# Antibody Fv variants against a bacterial DUF1064 protein

The target was a bacterial DUF1064 domain-containing protein, with this sequence: MQIPKGWQTQSKPVARSRQSKYKNKTIECDGLKFDSVKEARRYRELKILERAGEIRELQTQYVFVLAESVRFSNEPRKKPALRYVADFVYIKNGCQVVEDVKSKISRSLAEYRIKKHLMMSVHGIEILEV

The binder was an antibody Fv that started as: VH: QVQLQESGPGLVKPSETLSLTCTVSGFSVSSFSSHWVRQAPGKGLEWLGVISPVGKTHYNTPFTSRLTISVDTSKNQFSLKLSSVTAADTAVYYCARENLMYLDHWGQGTLVTVSS VL: EIVLTQSPDFQSVTPKEKVTITCRASQSVYMGLHWYQQKPDQSPKLLIKHNSQLDSGIPSRFSGSGSGTDFTLTINSLEAEDAATYYCQQGLSYASTFGQGTKLEIK

This is the structural model for those sequences.
């Protein structure tokens, strides 16, 4: 993926800080959209590390399939595959890292906890929560 | 440098168990998922299965009753056993390392012939 | 189970020609489509990862595109050394699959 230059948070003339009280603010950088200021900051940090050679092969919004689509006998359509979308994946010290930028509240949600469990049981991957 | 090398008998009799070992260097089998892929002469690649760093295995559906993949972390090796082989199991067998769900390094491959 | 279908099965091509190989998935693989080159009597070699990302050391004449279910490998200005069989692979699910392969021969 080509990541264009353009991540800029400090030169914006008007920040919508009130949106961050109730919803994550969407931030665009290098042609990518991020769900929060924290996620956008982490992306910038990881890009610095990648440029310095500390990590390699940084990807954003990386999709893991946790379970294939299924069809229940009493339903007319297949249910879509269960997915986990990681904020970042990369290689550090020869090891793959799957990273998710989570607030304390998001980490406690049942949906996330189920997906975190399946990431370990299906893929053998422990999510780094930042 | 990352390297993988298959080893094992090149000839196996029908009905017996095909057994191969992949010896790796430049990385630890405990840090990456490890795959077996085979290729019958003149045919395409056929995925056999994977073992994750935590020992979880997944096998291609046709092989679930005959295939075992295991890892020996002390030797930095992983292995394949395929039971009850027939001539249809004659193939070049490759081991490969998974990185971010693609196979970034492959062994040179070893031909296993199933014949009386 | 995700089935990958490549087209064409083989193609005879002229040097310097642009070559296009397609891969279609039976269901979405999102960004999980990868391409490999296999020369005769050699192991497969990774070319393209995550639909479109060129692997390190692969010549820039190779490119990948697509998302979801329809993917394309393109060779801009074919060279003689590109005569090989090309495979797509989905690595998104825990049960990986390969396409049947596309063989390129030089005229």
């Amino acid at each position: 993926m080509q990541i264009p230059k353009g991540w800029q948070t400090q030169s914006k003339p008007v920040a919508r800080s009130r949106q961050s009280k109730y919803k994550n603010k969407t931030i665009e950088c290098d042609g990518l959209k991020f769900d929060s200021v924290k996620e956008a900051r982490r992306y910038r940090e990881l890009k610095i590390l990648e440029r310095a050679g500390e990590i390699r092969e940084l990807q954003t919004q990386y999709v893991f399939v946790l379970a294939e689509s299924v069809r229940f006998s009493n339903e007319p359509r297949k249910k879509p595959a269960l997915r986990y979308v990681a904020d970042f994946v990369y290689i550090k010290n020869g090891c793959q890292v799957v990273e998710d930028v989570k607030s304390k509240i998001s980490r406690s949600l049942a949906e996330y906890r189920i997906k975190k469990h399946l990431m370990m049981s299906v893929h053998g991957i422990e999510i780094l929560e930042v | 440098q990352v390297q993988l090398q298959e080893s094992g008998p090149g000839l196996v009799k029908p009905s017996e168990t095909l057994s191969l070992t992949c010896t790796v260097s430049g990385f630890s089998v405990s840090s990456f998922s490890s795959h077996w892929v085979r290729q019958a002469p003149g045919k395409g690649l056929e995925w056999l299965g994977v073992i994750s760093p935590v020992g979880k295995t997944h096998y291609n559906t046709p092989f679930t009753s005959r295939l075992t993949i295991s890892v020996d972390t002390s030797k930095n090796q992983f292995s394949l056993k395929l039971s009850s082989v027939t001539a249809a199991d004659t193939a070049v067998y490759y081991c490969a390392r998974e990185n971010l769900m693609y196979l970034d390094h492959w062994g040179q491959g070893t031909l296993v012939t199933v014949s009386s | 189970e995700i089935v990958l279908t490549q087209s064409p099965d083989f193609q005879s091509v002229t040097p310097k020609e642009k070559v296009t190989i397609t891969c279609r998935a039976s269901q979405s693989v999102y960004m999980g489509l990868h391409w490999y080159q296999q020369k005769p009597d050699q192991s497969p070699k990774l070319l393209i990862k995550h639909n479109s990302q060129l692997d390190s050391g692969i010549p820039s004449r190779f490119s990948g595109s697509g998302s979801g279910t329809d993917f394309t490998l393109t060779i801009n200005s074919l060279e003689a050394e590109d005569a090989a069989t090309y495979y797509c692979q989905q690595g998104l699910s825990y049960a990986s699959t390969f396409g049947q392969g596309t063989k390129l021969e030089i005229k």

The site centred on the target's strands around Y62–V65 and V89–Q96, flanked by E57 in a loop and V122 in a helix. Residues are numbered sequentially along each chain, not by an antibody scheme. All structures and outcomes here were computed, so they are plausible predictions that no measurement has verified. Each candidate was compared with its parent, the best design up to that point.

## CDR-H3 and the surrounding contacts

The first candidate was heavy-chain N99→G/light-chain Y30→A. The asparagine had rested against target I91, and the tyrosine against target V63 and R83. For predicted binding, the pair was very harmful. The model found no reliable placement, and either loss of side-chain surface could have been responsible.

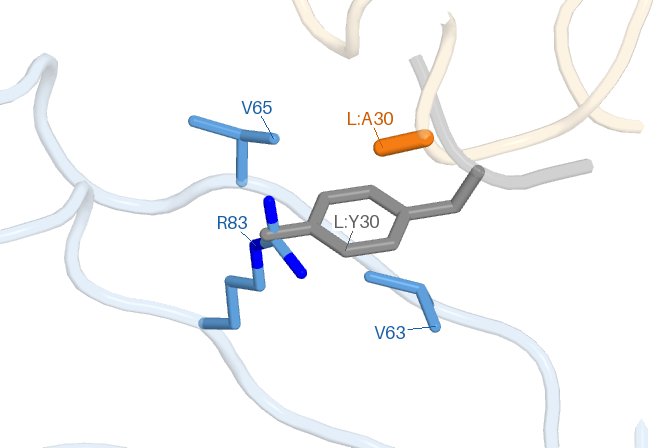
Light-chain Y30→A, with the old side chain in gray, the new one in orange and target V63, V65 and R83 in blue. In every panel, a dashed line is a polar contact in that particular model; the text goes by what most predictions agree on, which may be fewer bonds.

Heavy-chain Y102→W replaced a tyrosine that hydrogen-bonded to target E57. Were it adopted, the model suggested, the target would be held more weakly. The new contacts were uncertain, but tryptophan is bulkier and lacks the hydroxyl that probably served the carboxylate.

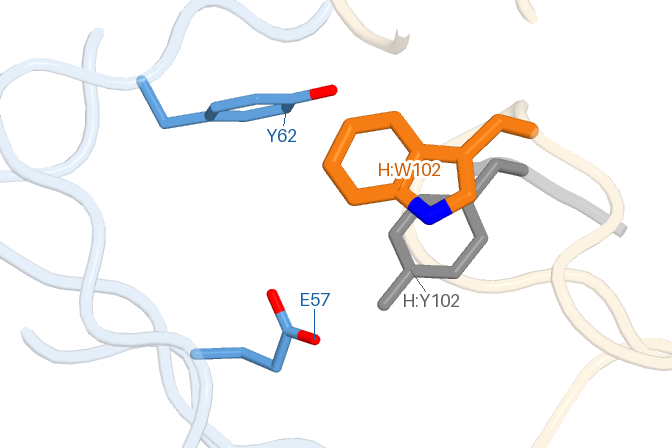
Heavy-chain Y102→W beside target E57 and Y62.

Heavy-chain H58→W/Y102→R changed the hydrogen-bond partners of the target's V122 backbone and E57, respectively. In the prediction, this mutant looked like a step backward. It had no dependable pose, so any attraction between arginine and target E57 could not be judged.

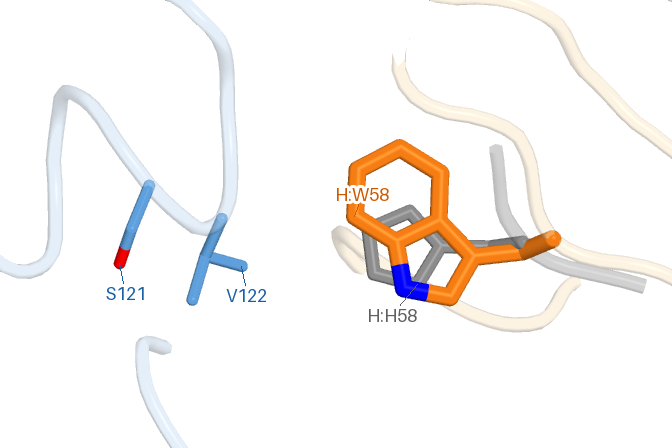
Heavy-chain H58→W beside target S121 and V122.

Heavy-chain H58→S altered only the histidine bonded to the target's V122 backbone. Predicted affinity went down. The binding geometry was unresolved, though serine may have been too short to make the same bond.

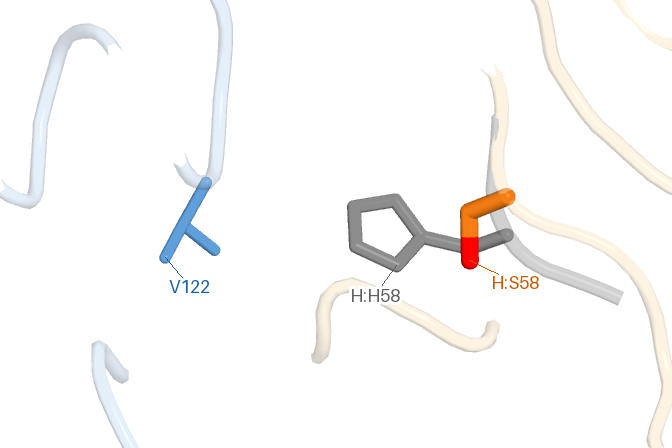
Heavy-chain H58→S beside target V122.

Heavy-chain M101→L/light-chain Q53→L replaced a methionine lying against target Y62 and F64 and a glutamine hydrogen-bonded to target Q59. For modelled binding, the pair was essentially inconsequential, and the parent was kept. Heavy-chain L101 covered the same aromatic rings, apparently an adequate stand-in, while light-chain L53 only grazed target Q59. Elsewhere, heavy-chain F32 left target G94, and light-chain D55 approached the like charge of target E57.

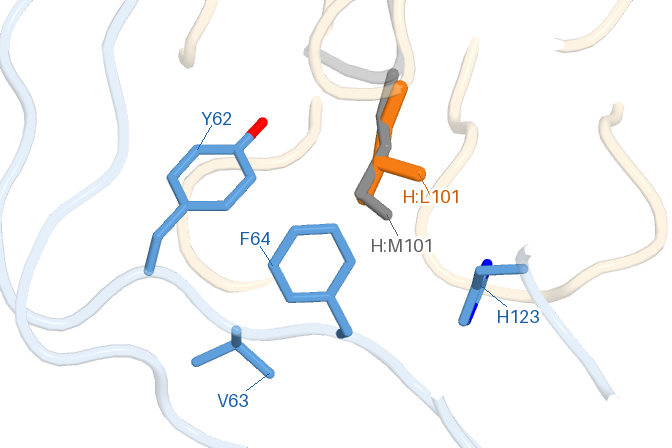
Heavy-chain M101→L among target Y62, V63, F64 and H123.

## Along the target's central strands

Light-chain Y30→G removed the ring that lay on target V63 and R83. With this substitution, the target was expected to be held more weakly. No trustworthy pose emerged, but glycine offers no side-chain packing and may also have loosened CDR-L1.

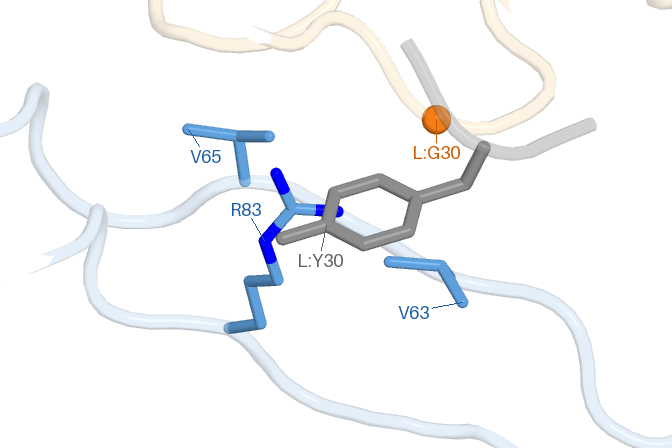
Light-chain Y30→G beside target V63, V65 and R83.

Heavy-chain L100→E/light-chain L92→K exchanged two leucines. The first had touched target V89 and Q96, with backbone hydrogen bonds to Y62 and Q96, and the second had covered target V63 and V65. Frankly, the modelled mutant looked like a large step backward. It could not be placed reliably, plausibly because burying charges against valines costs them their hydration.

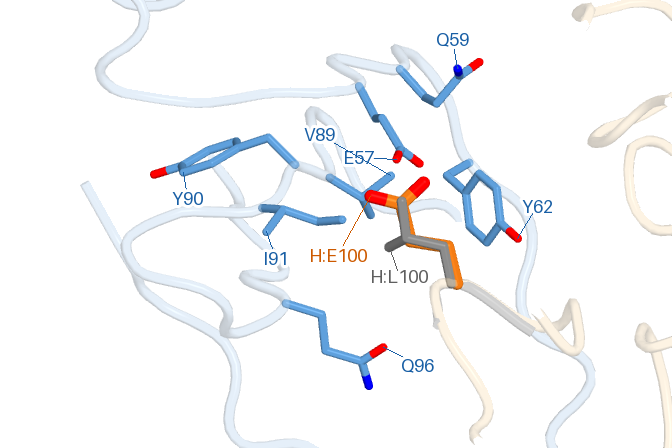
Heavy-chain L100→E, laid onto the parent's pose, with target Y62, V89, I91 and Q96.

Light-chain S93→R enlarged a serine that only brushed target V65 and E68. Computed affinity fell, and the pose was uncertain. Arginine's bulk may have outweighed any attraction to the nearby glutamate.

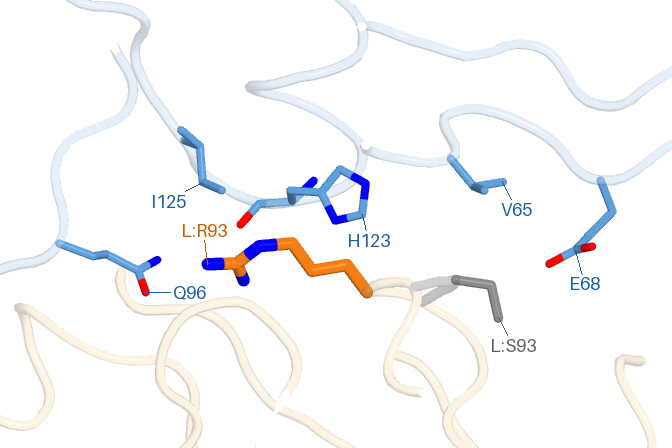
Light-chain S93→R, laid onto the parent's pose, with target V65, E68 and H123.

Heavy-chain M101→Q put an amide where methionine had met target Y62 and F64. For predicted binding, it was highly beneficial, and this candidate became the parent. Glutamine stayed against target Y62 and hydrogen-bonded to both that residue and the V63 backbone. The pose shifted: heavy-chain N99 traded packing on target I91 for a bond to the G94 backbone, while heavy-chain F32 lost target G94 and heavy-chain H58 lost its bond to target V122. The gain probably came from satisfying polar groups along the strand, which a hydrophobic side chain could only cover.

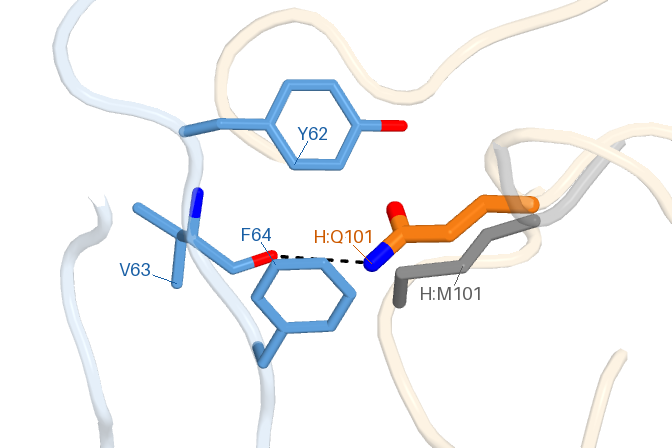
Heavy-chain M101→Q beside target Y62, V63 and F64.

## The CDR2 loops and the interface centre

Heavy-chain K56→G/light-chain N51→I changed a lysine resting on target V122 and an asparagine with no persistent target contact. With both adopted, the target was predicted to be held more tightly, and both were carried forward. Neither new residue touched the target steadily, so the contacts did not explain the gain.

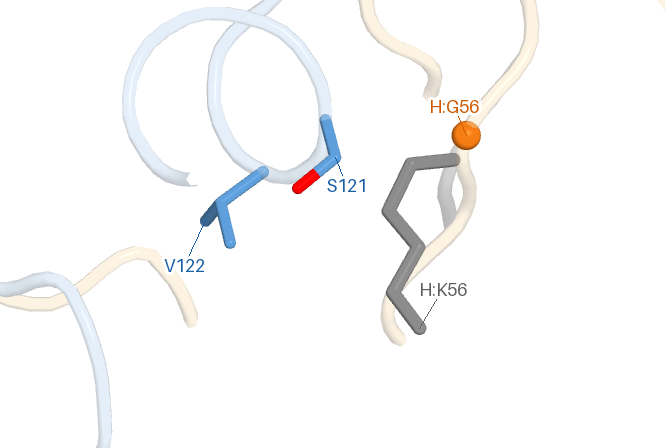
Heavy-chain K56→G beside target S121 and V122.

Heavy-chain Q101→L/light-chain I51→V replaced the glutamine bonded to target Y62 and V63, along with an isoleucine that made no lasting contact. In the model, this mutant looked like a major setback. Leucine lay against target Y62 and F64, and valine remained unengaged. As the pose moved, heavy-chain F32 and N99 regained their packing on target G94 and I91. However, heavy-chain N99 lost its bonds to the target's G94 and Q96 backbone, and light-chain S93 lost one to target E68. Given the earlier single substitution, losing the amide was the likeliest cause.

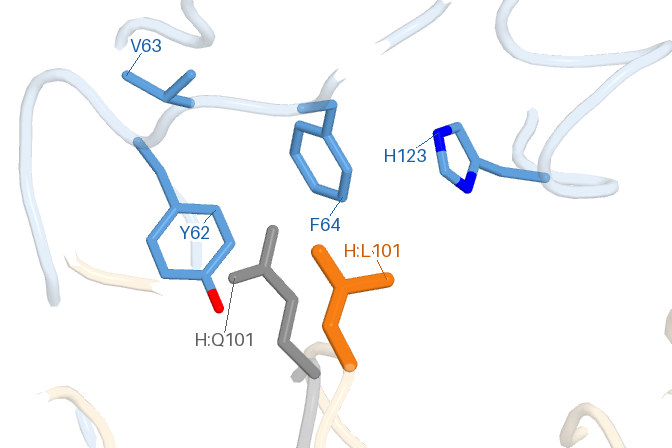
Heavy-chain Q101→L among target Y62, V63, F64 and H123.

Heavy-chain V54→N/L100→V changed a valine touching target G124 and the leucine now spanning target V89, I91 and Q96. Predicted affinity dropped sharply. Asparagine bonded to the target's M120 backbone, while the new valine kept its backbone bonds but packed against target Y62 in place of I91. The pose shifted, and heavy-chain N99 lost its bonds to target G94 and Q96. A poorer seating of CDR-H3 may have been the cost, although neither substitution was tested alone.

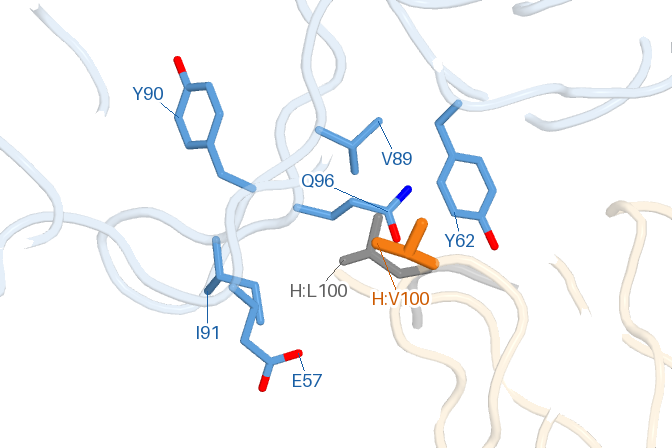
Heavy-chain L100→V among target Y62, V89, I91 and Q96.

## The CDR1 loops and the rim

Heavy-chain S52→G/light-chain M31→K replaced a serine against target H123 and a methionine that skimmed target Q59 and Y62. For computed binding, the pair was harmful. In a shifted pose, lysine bonded to the target's T60 backbone and light-chain H50 met target Q59, but glycine made no stable contact and heavy-chain V54 left target G124. The losses beside the helix may have outweighed the gains.

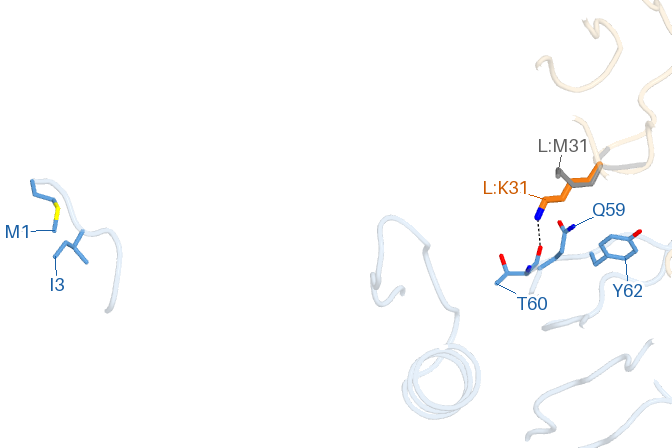
Light-chain M31→K near target Q59, T60 and Y62.

Heavy-chain S52→F/light-chain Y30→M changed the same serine at target H123 and the tyrosine on target V63 and R83, which by now also hydrogen-bonded to R83. Were the pair adopted, the model indicated, the target would be held far more weakly. Phenylalanine reached target V122 and H123, but heavy-chain V54 again lost target G124, and methionine kept only target V63. Both disturbing CDR-H2 and releasing target R83 could have contributed.

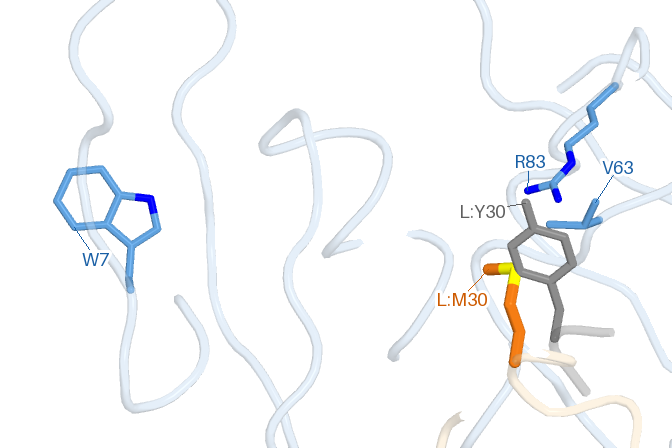
Light-chain Y30→M near target W7, V63 and R83.

Heavy-chain F32→L/light-chain A95→L replaced a phenylalanine then touching target C95 and an alanine without steady contact. In the prediction, this mutant looked like an improvement, and it was kept. Heavy-chain L32 lay against target C95 and Q96, while light-chain L95 barely reached target E68. Light-chain Y94 added packing on target V65 and A67, and light-chain H50 on target Q59. A closer overall fit seemed likely, though neither leucine could be credited separately.

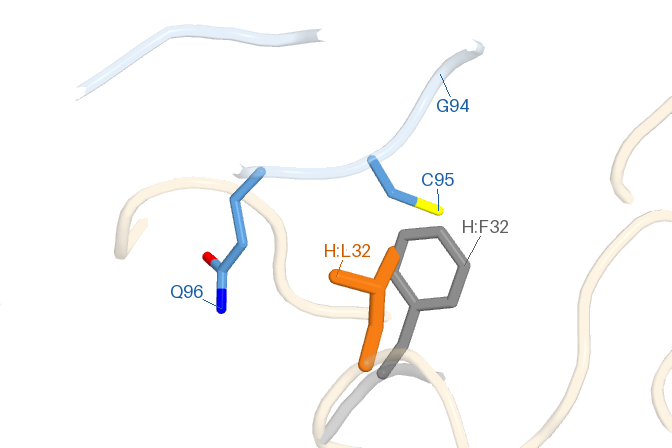
Heavy-chain F32→L beside target G94, C95 and Q96.

## The whole interface

The best design carried heavy-chain F32→L/K56→G/M101→Q and light-chain N51→I/A95→L, and was predicted to bind far better than the start. Its interface was modelled confidently and again included the bond from heavy-chain H58 to the target's V122 backbone.

Its sequence was: VH: QVQLQESGPGLVKPSETLSLTCTVSGFSVSSLSSHWVRQAPGKGLEWLGVISPVGGTHYNTPFTSRLTISVDTSKNQFSLKLSSVTAADTAVYYCARENLQYLDHWGQGTLVTVSS VL: EIVLTQSPDFQSVTPKEKVTITCRASQSVYMGLHWYQQKPDQSPKLLIKHISQLDSGIPSRFSGSGSGTDFTLTINSLEAEDAATYYCQQGLSYLSTFGQGTKLEIK

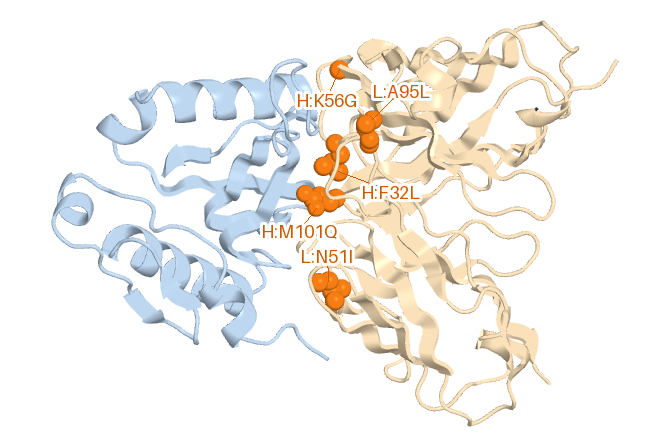
The final complex, with the target in pale blue, the binder in pale orange and side chains that differ from the start as orange spheres.

The predictions favored a CDR-H3 that combined packing with hydrogen bonds to the target's strands. The clearest preference was glutamine at heavy-chain 101, bonding to target Y62 and the V63 backbone. Beside it, heavy-chain Y102 supplied a hydrogen bond to target E57. Paired substitutions also suggested keeping the amide of heavy-chain N99 for the target's G94 and Q96 backbone, and the hydrophobic reach of heavy-chain L100 for target V89 and I91.

Around that centre, the model favored tyrosine at light-chain 30 against target V63 and R83, histidine at heavy-chain 58, and a small polar residue at light-chain 93. Less certainly, it favored serine at heavy-chain 52 and leucines at heavy-chain 32 and light-chain 92. The predictions argued against placing charges on the target's valines, stripping away the contacting tyrosines, or trading the central amide for a purely hydrophobic side chain.